Designing a small binder for a Sediminispirochaeta DnaJ domain protein

How do you grip a surface that is both greasy and charged? That is the problem posed by this site on the heat shock protein DnaJ domain protein from Sediminispirochaeta. Its helices and a connecting loop mix hydrophobic side chains with acids and bases, so a binder has to cover the former without stranding the latter.

Here is the target: MDDSRLYQILGLRRGASQEEIKSAYRRLVKQLHPDLSHTPATSEQFKRVVRAYKVLSVRQVDGSCIQFPGGGRKRPSTRAHAKKEINTDALGRMVTEAKVPELRAFAVKQLGNSGKRSSYQFIRKALFDPAPLVVRSAVDAVGKLGVRQCAGELSAVFSRSDQEIRLAVLDAVGRIGGGGFSTIINLAMQDGNRAVRNRAVTLFVAGKGA

And here is our starting binder, 75 residues long: MLSPAERFRALRDEAREYAEEEDLDPDFYFSALRDFLLSRIEAAEREGDEESARFFRRELRKFERKARRWRRARR

A model of the two together, with the target as the first chain:
Amino acid sequence: MDDSRLYQILGLRRGASQEEIKSAYRRLVKQLHPDLSHTPATSEQFKRVVRAYKVLSVRQVDGSCIQFPGGGRKRPSTRAHAKKEINTDALGRMVTEAKVPELRAFAVKQLGNSGKRSSYQFIRKALFDPAPLVVRSAVDAVGKLGVRQCAGELSAVFSRSDQEIRLAVLDAVGRIGGGGFSTIINLAMQDGNRAVRNRAVTLFVAGKGA
Amino acid sequence: MLSPAERFRALRDEAREYAEEEDLDPDFYFSALRDFLLSRIEAAEREGDEESARFFRRELRKFERKARRWRRARR
């Protein structure tokens, strides 16, 4: 896209300062927020504004990584519990064989807390468990492990699940970060549920999963 | 359809079976049941279900005593 067109999208002249670009961006995002309007035209204009800002503010997108209140530097809290050896095979058997859904969900939670990549094979199966509480635990665990290769599975889960799990998928996408989730985020910005739309917009503006 | 108490007992019984068969650390077992019980207490209080809340509080106290006993025995 031509630079002149990018400035035009923000309502600016070519050569506008970084402060002017930032100010125009903040104003336009406020006006065009999908929560205020659901028209395809407004949604497309919002996306154009965000993309134009990202291009024009090149070295200034360090803020695209959301700082977590109370300790973005912190490792997952599983270290406090890691003094005991985690038996991944035993937990994996619980995921695949246990009859009580709460026990399967617990096993998935422990696999996610382990931080071990070998846990993913069992968590992947749990994403398609018939019990929603197990699916929810699996989505949370994928986010915790940071497994990017599950984008297709997360998209399928998003499309078939209730609003609570759809929100959990978006939270997992935010935790994993990086590219490969644009399909989920774009669908979620058009979701019928307001909370899902708002969460998706937050991720899109922050540049998560795009 | 299982009552909350029946669901808890089913969870407890199956978790114990796996802990014994798979030699899982008892601390993980007690932590899982503690988390479950706390979650059910919170839900029951939010819904105004005092009967369930009292049941899960009693079970939580029983498990807390068991957990302390297990930890002392292992020192």

Every structure and effect you will see comes from computational prediction, not from measurement. Each candidate puts mutations into the binder and is compared with the working design, the best one so far.

We begin in the binder's second helix with Ser31→Ala, which is annotated as affinity-neutral in the prediction. Serine has no steady partner, while alanine rests against the target's Phe106. That small contact apparently adds little, so serine stays.

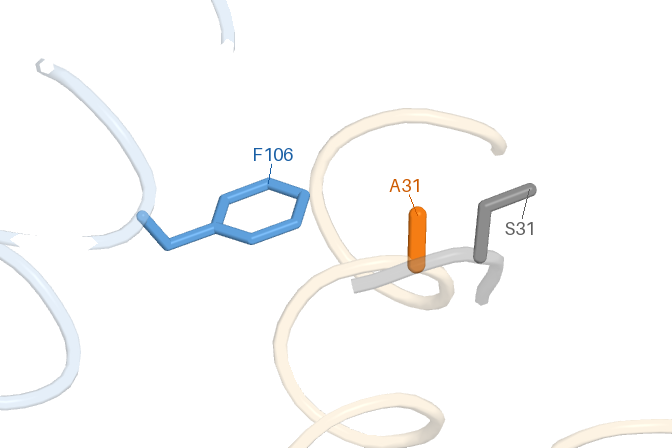
Ser31→Ala beside the target's Phe106, with the old side chain gray, the new one orange and the target blue. These views use one predicted model apiece and draw its polar contacts as dashes; the discussion ignores those that don't recur across predictions.

Ala15→Phe in the first helix, together with Asp25→His in the following loop, reduces predicted affinity. Originally Ala15 just grazes the target's Leu103, and Asp25 its Lys84. The candidate has no reliable pose. Phenylalanine may be too bulky here, but we cannot separate the two mutations.

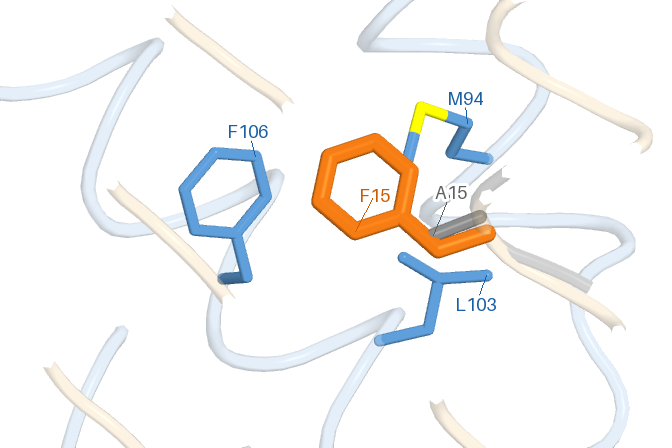
Ala15→Phe with the target's Met94, Leu103 and Phe106.

What Arg7→Asn does in the first helix, basically, is weaken predicted binding. Arginine forms a salt bridge with the target's Glu102, and with asparagine the binder finds no dependable placement. Perhaps this short, neutral side chain cannot reach the acid.

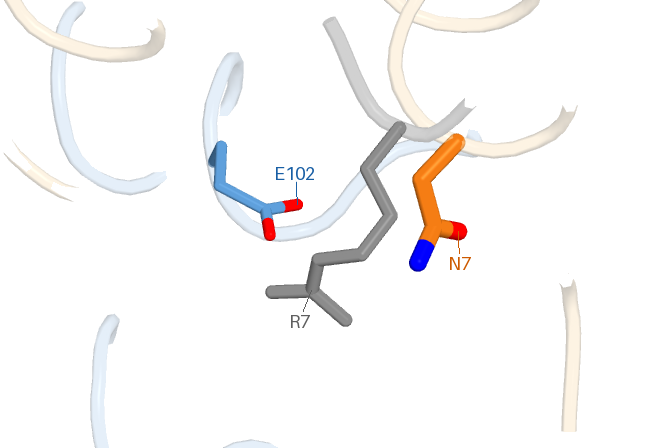
Arg7→Asn with the target's Glu102.

Should the binder carry Ala10→Ile, also in the first helix, its affinity is expected to fall. Alanine only brushes the target's Val100. Isoleucine might seem a natural partner for valine, yet the pose becomes uncertain, possibly for lack of room.

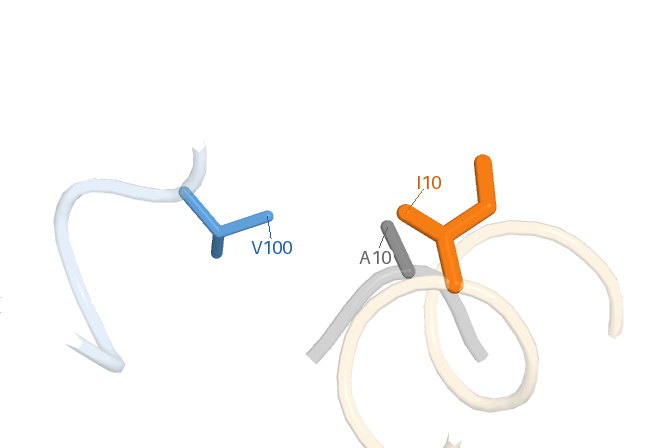
Ala10→Ile, laid onto the earlier pose, with the target's Val100.

For Asp25→Trp in the loop with Arg74→Glu in the third helix, the computed verdict is affinity-neutral. The pose shifts, and tryptophan replaces aspartate's faint touch on the target's Lys84 with no lasting contact. Position 74 has no steady partner either way. We keep neither mutation.

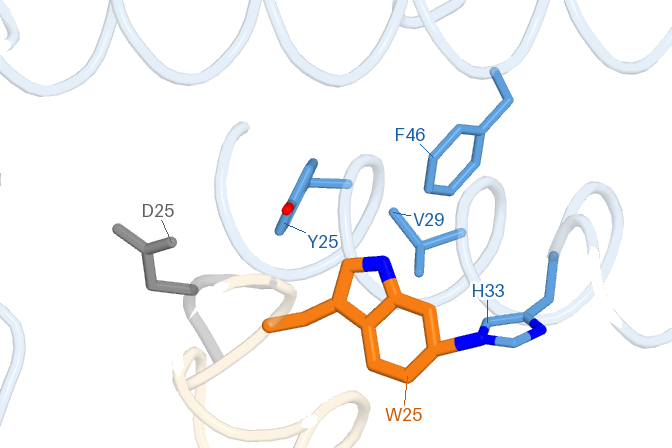
Asp25→Trp with the target's Tyr25, Val29, His33 and Phe46, the old binder laid onto the new pose.

The first-helix pair Arg7→His and Glu22→Tyr is predicted to be neutral with respect to affinity. Histidine hydrogen-bonds to the target's Glu102 in place of the salt bridge. Glu22 lies against the target's Arg93 and pairs with its charge, whereas tyrosine hydrogen-bonds to it and packs against the target's Ala90. The binder's Glu14 also stops packing against the target's Val100. These trades seem to cancel, and the starting design stands.

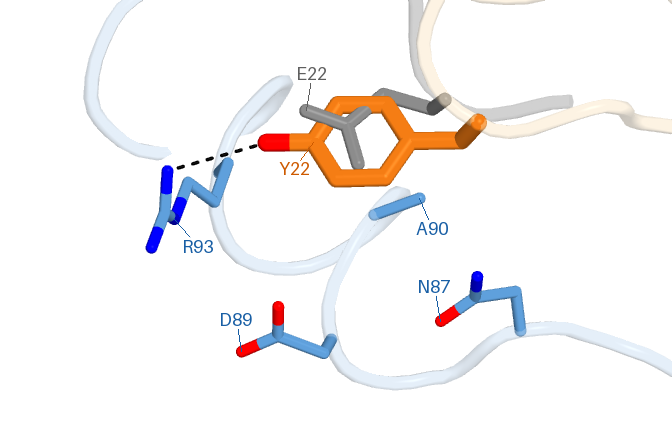
Glu22→Tyr with the target's Asn87, Asp89, Ala90 and Arg93.

What Glu14→Trp does in the model is cut binding sharply. This first-helix glutamate nestles against the target's Ala98, Lys99, Val100 and Leu103, and hydrogen-bonds to the backbone of Lys99 and Val100. Tryptophan leaves no trustworthy pose. A large indole ring presumably cannot reproduce that close polar fit to the target's loop.

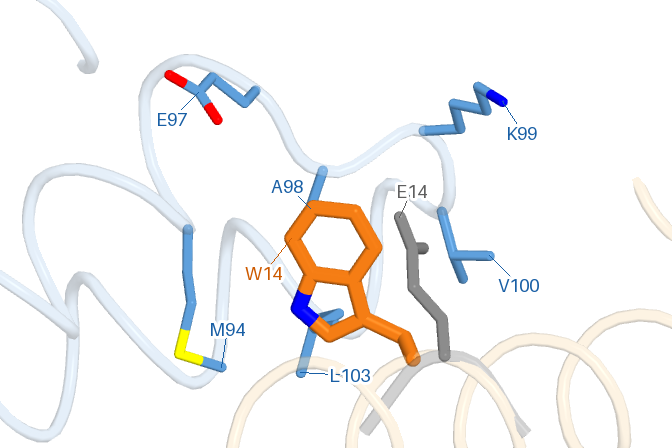
Glu14→Trp, laid onto the earlier pose, with the target's Met94, Glu97, Ala98, Lys99, Val100 and Leu103.

Should the binder carry Leu24→Phe in its loop, its predicted affinity will rise. Leucine sits against the target's Ala90, and the larger ring reaches Met94 as well, plausibly burying more hydrophobic surface. The pose shifts, and the salt bridge to the target's Arg93 passes from the binder's Glu22 to its Glu21 and Asp23. This becomes the working design.

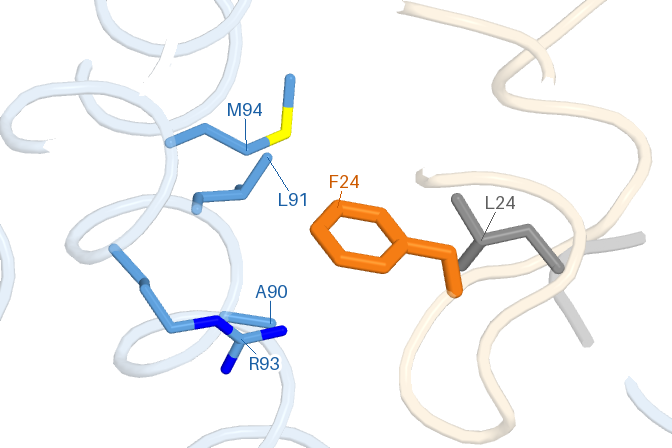
Leu24→Phe with the target's Ala90, Leu91, Arg93 and Met94, the old binder laid onto the new pose.

Ala10→His with Arg74→His is annotated as affinity-reducing in the prediction. The pose moves, but position 10 still only skims the target's Val100, and position 74 still has no steady partner. The contacts do not explain the loss, though this is again a larger residue at position 10.

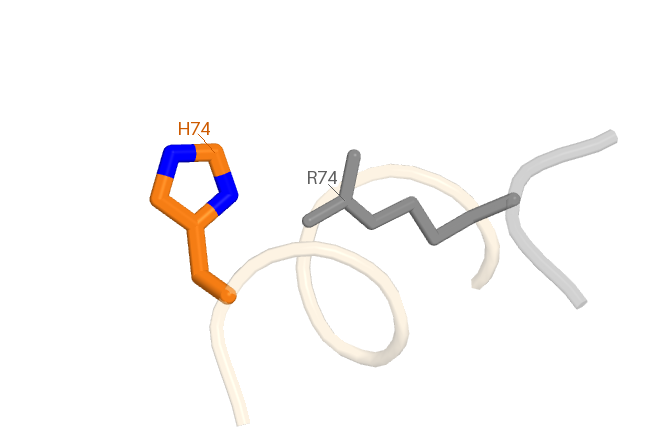
Arg74→His, the old binder laid onto the new pose, with no target residue near enough to draw.

The double substitution Leu11→Ala and Tyr18→Phe, in the first helix, greatly enhances predicted affinity. Leu11 contacts the target's Val100, Glu102 and Leu103, and alanine retains only Val100. Losing its hydroxyl, the ring at 18 stays on the target's Met94 and Ala98 but exchanges Leu103 for Glu97.

The binder also resettles. Its Glu22 meets the target's Ala90 and regains Arg93, and its Phe24 reaches the target's Leu91. Gone are the salt bridges from the binder's Arg7 and Asp23, and Glu14's packing against the target's Val100. Trimming may let the helix seat better, though neither mutation can claim the credit alone. Both enter the working design.

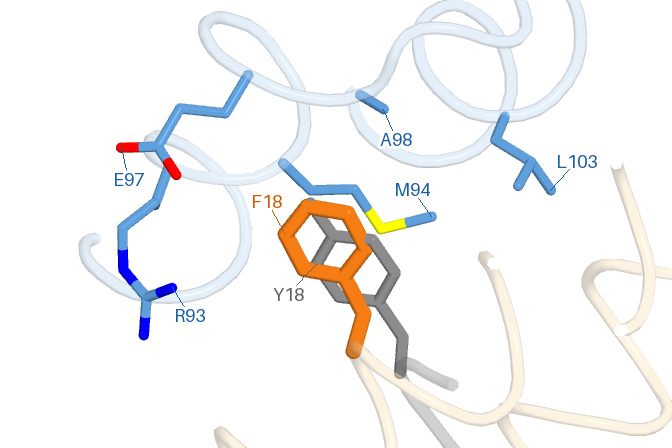
Tyr18→Phe with the target's Arg93, Met94, Glu97, Ala98 and Leu103.

What Ser31→Ala does on this new background is leave modelled binding as it was. Serine now lies against the target's Phe106, and alanine does the same, so the hydroxyl seems to matter little. Serine remains.

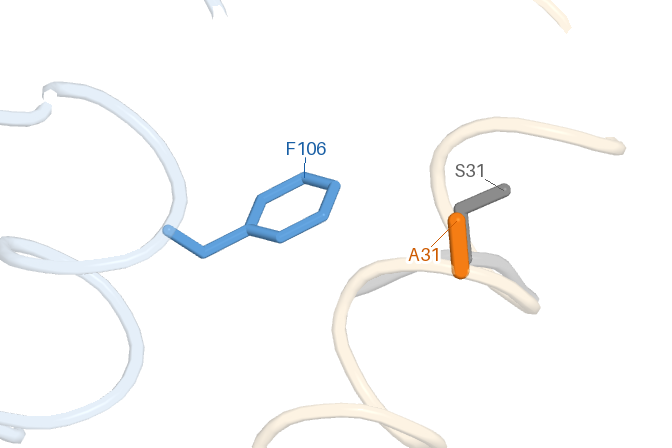
Ser31→Ala against the target's Phe106.

Should the binder carry Asp25→Tyr, we expect its affinity to fall. By now this loop aspartate forms a salt bridge with the target's Lys84. Tyrosine finds no steady partner, and the binder's neighbouring Phe24 lets go of the target's Ala90 and Leu91. The charge pair may help position the loop, which could explain why tryptophan was tolerated before that pair formed.

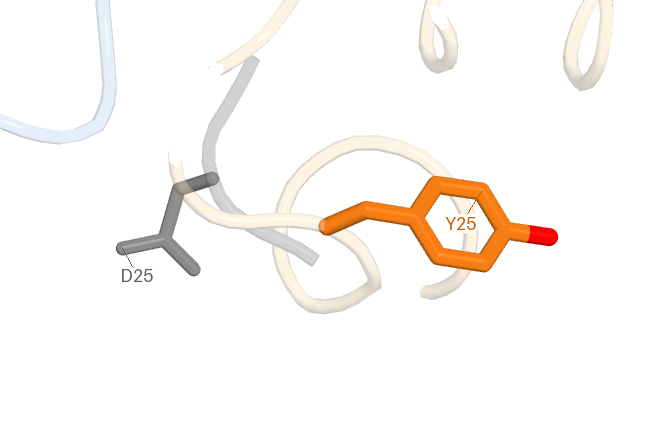
Asp25→Tyr, the old binder laid onto the new pose, with no target residue in drawing range.

For Asp35→Ser in the second helix with Ser52→Ala in the third, the computed annotation is affinity-neutral. Serine keeps aspartate's contact with the target's Phe106 but gives up the salt bridge to Lys109, while position 52 has no steady contact before or after. That bridge looks dispensable, but with no gain we keep the working design.

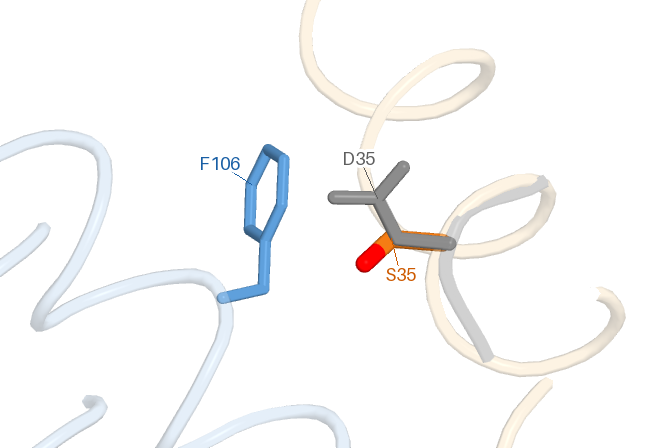
Asp35→Ser with the target's Phe106, the old binder laid onto the new pose.

Substituting Glu14→Gln in the first helix and Arg40→Lys in the second reduces predicted affinity. Glutamine preserves the packing and backbone hydrogen bonds at the target's loop, and lysine preserves arginine's salt bridge to the target's Glu102, so the contacts offer no explanation. A charged carboxylate may accept those hydrogen bonds better than an amide, but either mutation could be responsible.

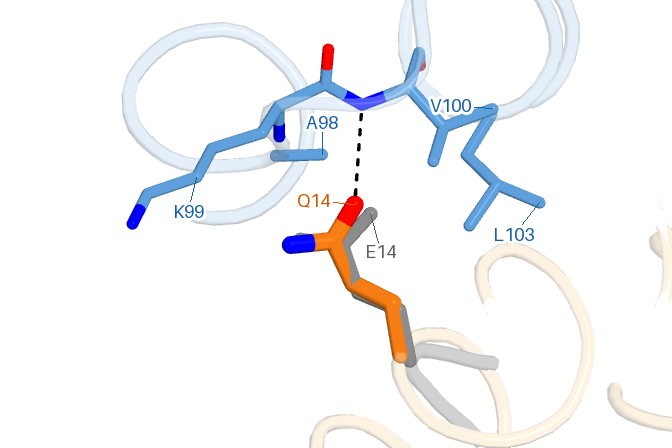
Glu14→Gln with the target's Ala98, Lys99, Val100 and Leu103, the old binder laid onto the new pose.

What Glu21→Arg, Ser39→Ile and Ala43→Arg do together is boost predicted binding. In a shifted pose, first-helix position 21 trades its salt bridge with the target's Arg93 for one with Glu97, although its positive charge now sits near Arg93. In the second helix, Ser39 hardly reaches the target's Glu102 and Leu133, whereas isoleucine packs against both. Position 43 has no steady contact either way. The added packing is a plausible contributor, but no mutation is isolated, and all three go forward.

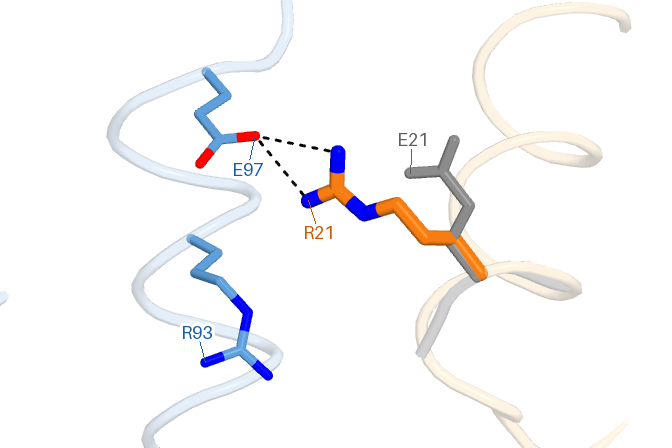
Glu21→Arg with the target's Arg93 and Glu97, the old binder laid onto the new pose.

That candidate is the best overall, carrying Leu11→Ala, Tyr18→Phe, Glu21→Arg, Leu24→Phe, Ser39→Ile and Ala43→Arg. It has a confidently modelled interface and is predicted to bind far better than the start.

Here is its sequence: MLSPAERFRAARDEAREFAEREDFDPDFYFSALRDFLLIRIERAEREGDEESARFFRRELRKFERKARRWRRARR

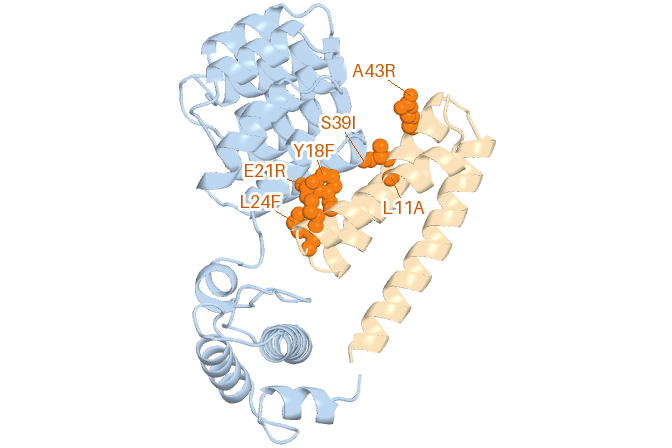
The final complex, with the target pale blue, the binder pale orange and the mutated side chains as orange spheres.

So what does this target want? The predictions favor a hydrophobic core, with the binder's Phe18, Phe24 and Phe28 covering the target's Ala90, Leu91, Met94 and Ala98. Along the binder's second helix, small residues at 31 and 32 lie against the target's Phe106, Phe36 meets its Val100 and Glu102, and Ile39 extends to its Leu133. Around that core they favor Glu14 on the target's loop backbone, and complementary charges: the binder's Arg21, Glu22, Asp25 and Arg40 for the target's Glu97, Arg93, Lys84 and Glu102, respectively.

They also favor keeping binder positions 10, 11 and 15 small, though the evidence at 11 and 15 comes from paired mutations. What they discourage is bulk at 14, or an aromatic ring in place of Asp25 once it has its charge partner. On this surface, a larger side chain seems to pay where it extends existing hydrophobic packing without disturbing the polar contacts nearby.